A phenylalanine on a helix of CadC, the cadmium resistance transcriptional regulatory protein, is the landmark of the site considered here: an aromatic ring among mostly small, polar and charged neighbours. CadC is the target, and the binder is a nanobody of 118 residues. Every structure and every effect on binding described here is computed, not measured.

Target sequence: MKSKEAVQALSALAQESRLEVFRLLVRCGEEGLAAGQIAEQLDVPPATMSFHLKELTRAGLIEQRREGRSLIYTLDFKGMRSLLAYLTEDCCQGHPELCPPDYSKSDCRGSARSRGRKQKRM

Starting nanobody: QWQLVESGGGLVQAGGSLRLSCTASGFTSRIYLMGWYRQTAGNEREWVAFINIDGDADYADSVKGRFTISRDNAKNTVYLQMNSLKPEDTAVYYCATVTESDYDELSWGQGTPVTVSS

Residues are numbered sequentially along each chain, with no antibody numbering scheme, and the landmark is target F51. In the starting model, binder L33 in CDR1 and F50, N52 and D58 in CDR2 gather around it, while framework W47 rests on target A47. Binder Y32 hydrogen-bonds to target E55, and CDR3 reaches target Q15, S17, V44 and H52. Each candidate makes one swap in the best design so far, the incumbent, and is judged against it.

The first candidate carries L106→M in CDR3, and for binding to the target the swap is predicted to be detrimental. The leucine lies against target M122, the last residue of the chain. With methionine the nanobody cannot be placed reliably, so there are no new contacts to explain the loss.

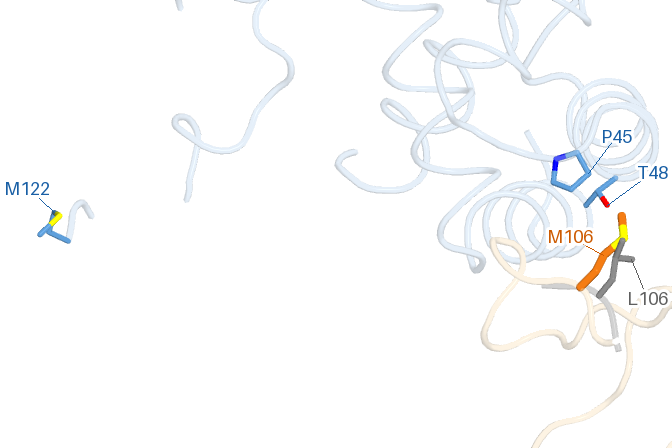
Binder swap L106→M, with the old side chain in gray, the new one in orange, and target P45, T48 and M122 in blue. Only one of the repeated predictions is pictured each time, with dashes for its possible hydrogen bonds; a bond that most other predictions lack is treated as absent in the text.

It would seem that N52→D, in CDR2, leaves predicted affinity lower. The asparagine touches target F51, whereas the aspartate variant has no dependable pose. The two side chains are nearly the same shape, so charge is the likely cause: binder D54, D56 and D58 already make this loop acidic, and target E55 is nearby.

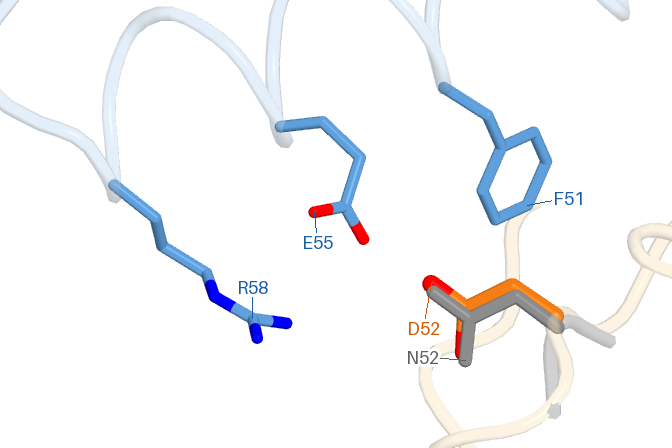
Binder swap N52→D, shown with target F51, E55 and R58.

At the same position, N52→M is harmful to modelled binding. Methionine might look a better partner than asparagine for the ring of target F51, but no trustworthy complex emerges. Its long side chain may need more room than this spot offers.

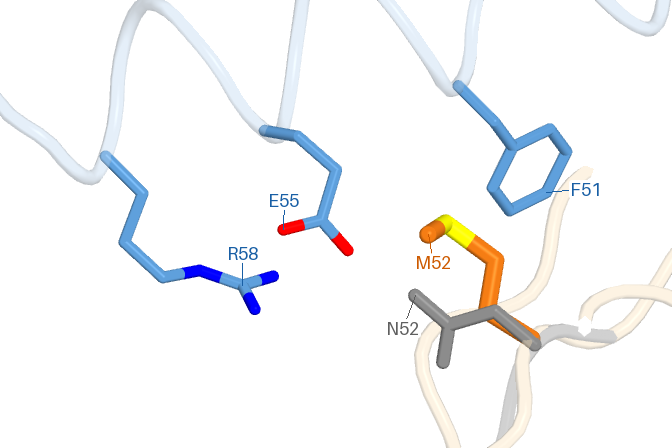
The N52→M variant laid onto the earlier design's pose, beside target F51, E55 and R58.

For binding to the target, F50→V in CDR2 is predicted to be detrimental. Binder F50 spans target A47 and F51, and with valine the binding geometry becomes uncertain. A short side chain that branches close to the backbone probably cannot cover the same patch.

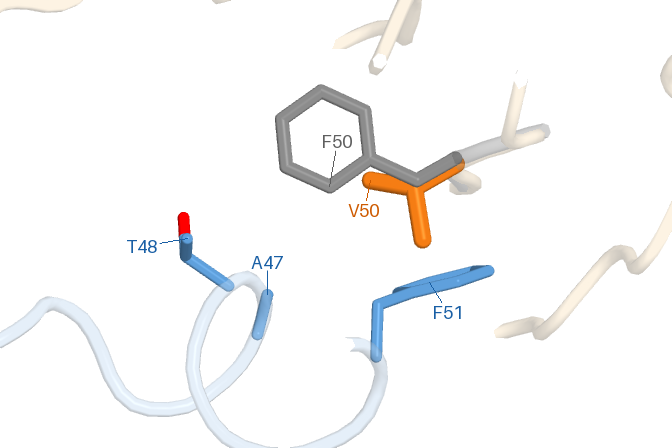
The F50→V variant overlaid on the earlier pose, with target A47, T48 and F51.

It would seem that N52→S leaves predicted affinity higher, and this candidate becomes the incumbent. Serine keeps the contact with target F51, while binder D58 loses a hydrogen bond to target S50. The contacts alone do not explain the gain, but comparison with aspartate and methionine suggests that a small, uncharged residue fits best beside the ring.

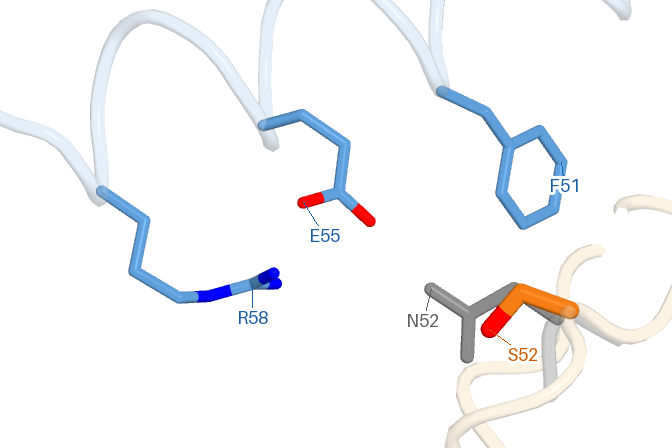
Binder swap N52→S, shown with target F51, E55 and R58.

The swap D56→F, also in CDR2, is computed to harm binding. Binder D56, paired with target R58 at the start, forms a salt bridge with target K54 in the incumbent. The phenylalanine variant finds no convincing placement. The inference is that this basic edge of the site is better served by a carboxylate than by another ring.

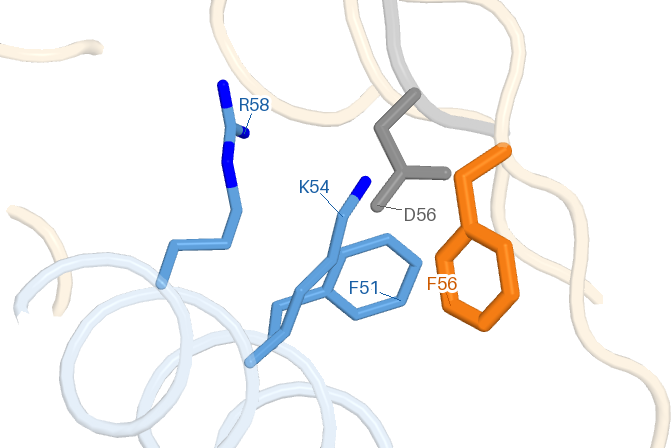
Binder swap D56→F near target F51, K54 and R58.

For binding to the target, E100→N in CDR3 is predicted to be neutral. The glutamate has no consistent partner, and the asparagine only grazes target Q15. Little appears to be lost or gained, and the incumbent keeps E100.

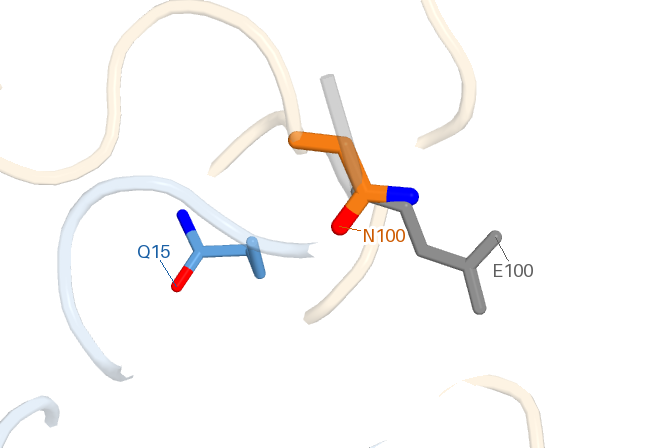
Binder swap E100→N, shown with target Q15.

It would seem that D58→S, in CDR2, leaves predicted affinity far lower. The aspartate lies against target F51, and the serine variant cannot be positioned with any certainty. That contact hardly accounts for so large a loss. The carboxylate may also complement nearby target K54 or help shape the binder's surface.

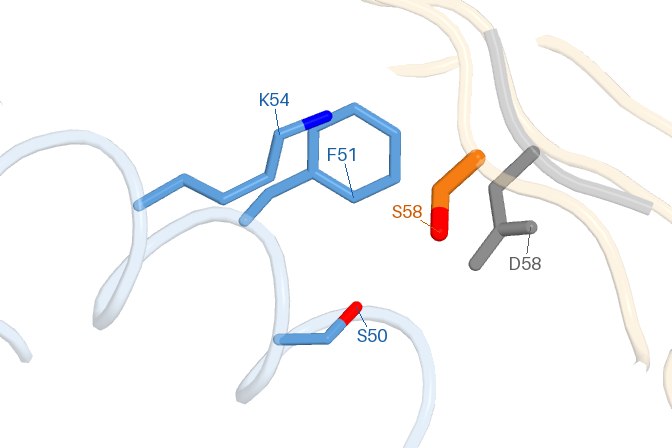
Binder swap D58→S beside target S50, F51 and K54.

In CDR3, Y103→D benefits modelled binding and joins S52 in the incumbent. The tyrosine, which starts out against target Q15 and H52, by now only brushes target E16. The aspartate also sits near E16, where like charges should repel, so its contacts do not explain the improvement. Shedding a bulky, little-used ring may be part of it.

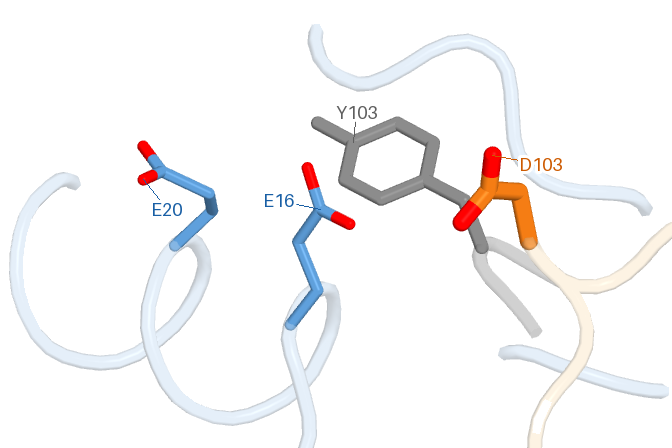
Binder swap Y103→D, shown with target E16 and E20.

For binding to the target, F50→L is predicted to be neutral, and F50 stays. Leucine covers target A47 and F51 just as phenylalanine does. Read alongside the valine result, this suggests that the position needs a hydrophobic side chain with enough reach, though not necessarily an aromatic one.

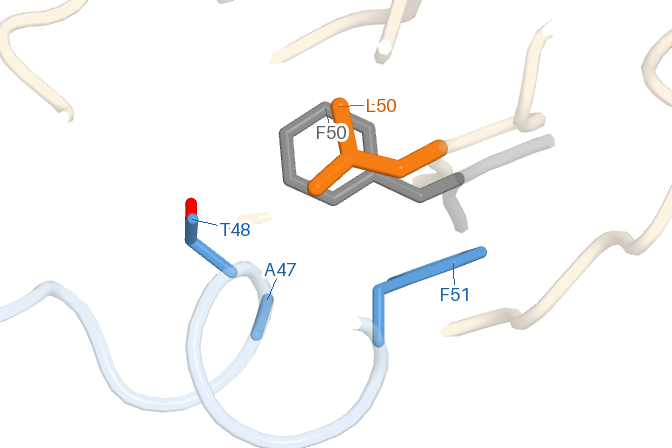
Binder swap F50→L beside target A47, T48 and F51.

It would seem that Y32→H, in CDR1, leaves predicted affinity much lower. In the incumbent, the tyrosine nestles against target F51, H52 and E55 and hydrogen-bonds to the backbone of F51. Histidine yields no reliable complex. Although it is aromatic and can form hydrogen bonds, it is shorter and more polar, and presumably cannot fill the same space.

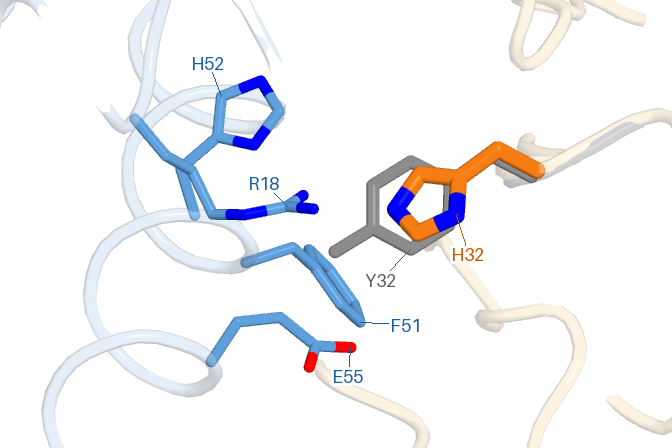
The Y32→H variant laid onto the earlier pose, with target R18, F51, H52 and E55.

The CDR3 swap D104→Y is computed to be very harmful to binding. Here the aspartate hydrogen-bonds to target S17 and H52 and fits against target V44, T48 and H52. With tyrosine the pose is unresolved. A large ring probably cannot enter this niche or reproduce the carboxylate's hydrogen bonds.

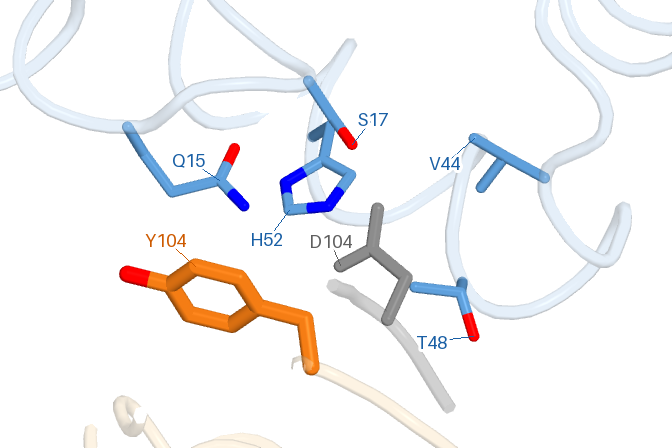
The D104→Y variant overlaid on the earlier pose, among target Q15, S17, V44, T48 and H52.

For binding to the target, S52→A is expected to be neutral, so serine remains. Both side chains touch target F51. Alanine is serine without the hydroxyl, which implies that the earlier gain at this position owes more to small size than to hydrogen bonding.

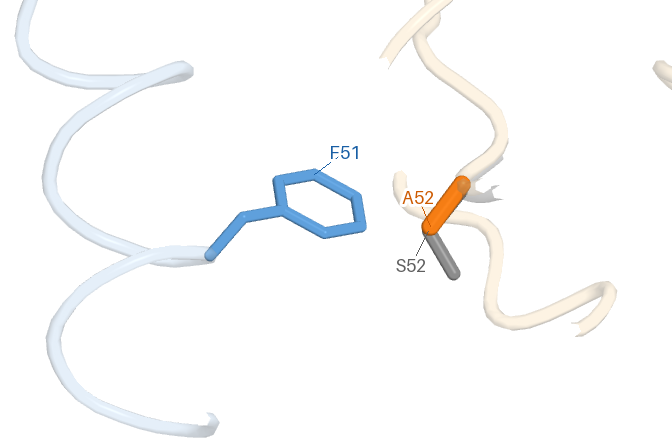
Binder swap S52→A next to target F51.

It would seem that Y32→T leaves predicted affinity lower. Threonine holds none of the tyrosine's contacts with target F51, H52 and E55, again pointing to a need for reach. CDR3 shifts too: binder D103 gains hydrogen bonds to target S17 and H52, while binder D104 lets go of target S17, V44 and T48. A swap in one loop can thus alter the modelled contacts of another.

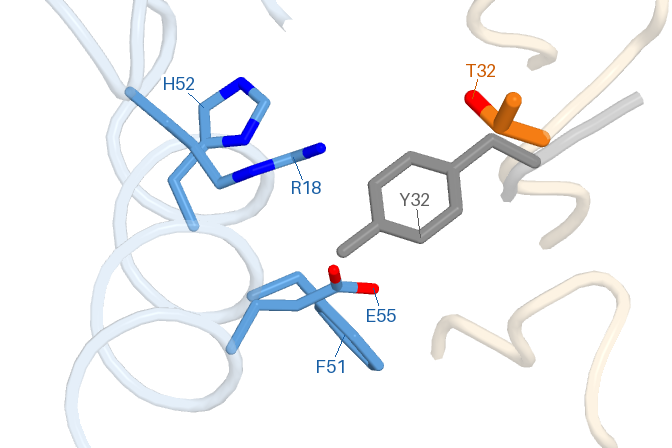
Binder swap Y32→T, shown with target R18, F51, H52 and E55.

For modelled binding, S101→E in CDR3 is beneficial, and it is carried forward with S52 and D103. Neither serine nor glutamate makes lasting contact with the target, but the neighbours change. The backbone of binder E100 gains a hydrogen bond to target Q15, and binder D103 gains hydrogen bonds to target S17 and H52. Binder D104 gives up its bond to target S17 and its packing against V44 and T48. The glutamate probably acts indirectly, by favoring another arrangement of the loop. Much the same handover accompanies Y32→T, but here the tyrosine is retained.

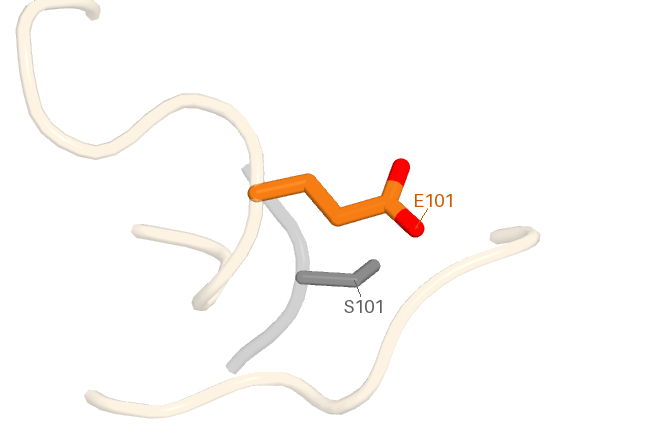
Binder swap S101→E, with no target residue close enough to be drawn.

For binding to the target, D103→Y, which restores the starting residue, is predicted to be strongly detrimental. The aspartate now hydrogen-bonds to target Q15, S17 and H52, whereas tyrosine merely leans on target E16. Binder D104 regains target S17 and V44, but binder E100 loses its backbone bond to target Q15, and binder D56 its salt bridge to target K54. Undoing the swap costs more than making it gained, plausibly because D103 has since become central to the loop's polar contacts.

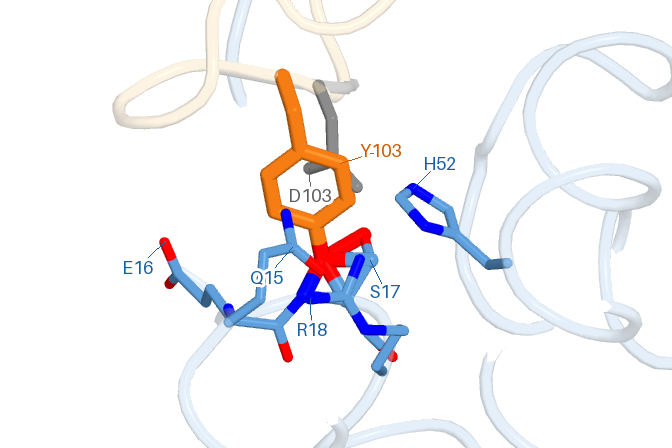
Binder swap D103→Y, with the old binder laid onto the new pose, near target Q15, E16, S17, R18 and H52.

It would seem that Y32→H, now tried with E101 present, again leaves predicted affinity far lower. The tyrosine sits against target F51, H52 and E55, while histidine only skims target R18, F51 and H52. This supports the idea that the smaller ring falls short, whichever way CDR3 is arranged.

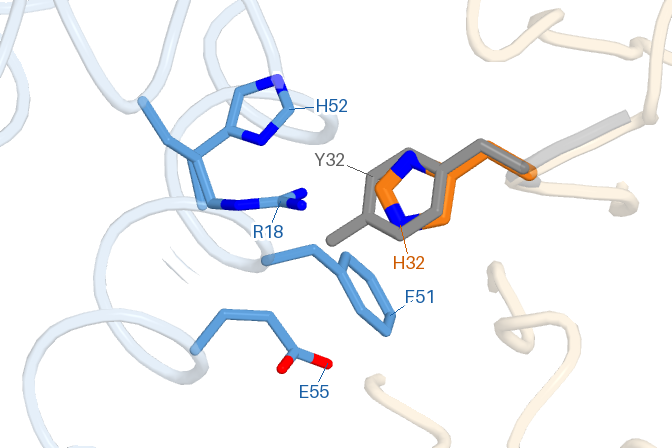
Binder swap Y32→H, shown with target R18, F51, H52 and E55.

The best design overall therefore carries N52→S, Y103→D and S101→E. Its predicted binding is far better than that of the starting nanobody, and its interface is modelled with confidence.

Final nanobody: QWQLVESGGGLVQAGGSLRLSCTASGFTSRIYLMGWYRQTAGNEREWVAFISIDGDADYADSVKGRFTISRDNAKNTVYLQMNSLKPEDTAVYYCATVTEEDDDELSWGQGTPVTVSS

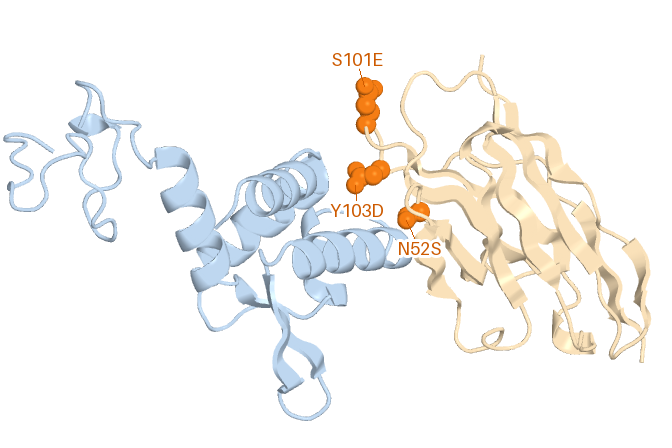
The whole final complex, with the target in pale blue, the binder in pale orange, and the side chains that differ from the start as orange spheres.

What the predictions favor against CadC is, first, a close fit around target F51, supplied by binder Y32, L33, F50, S52 and D58, with W47 alongside on target A47. Binder position 32 does best with tyrosine, and the shorter histidine and threonine are to be avoided. Position 50 needs a sizeable hydrophobic residue, with phenylalanine or leucine preferred to valine. Position 52 favors small, uncharged serine or alanine over asparagine, and does worse still with aspartate or methionine. Binder L33 and W47 are never swapped, so their preferences remain unknown.

Around that core, the predictions favor well-placed aspartates. Binder D56 pairs with target K54 and R58, D58 tolerates serine very poorly, and D103 hydrogen-bonds to target Q15, S17 and H52, apparently helped by E101 from outside the interface. Trading aspartate for a bulky aromatic is disfavored at binder positions 56, 103 and 104, although 104 is tested only before E101 shifts the loop's contacts. The overall preference is for hydrophobic cover sized to the target's phenylalanine, with carboxylates facing the basic and hydrogen-bonding groups on its flanks.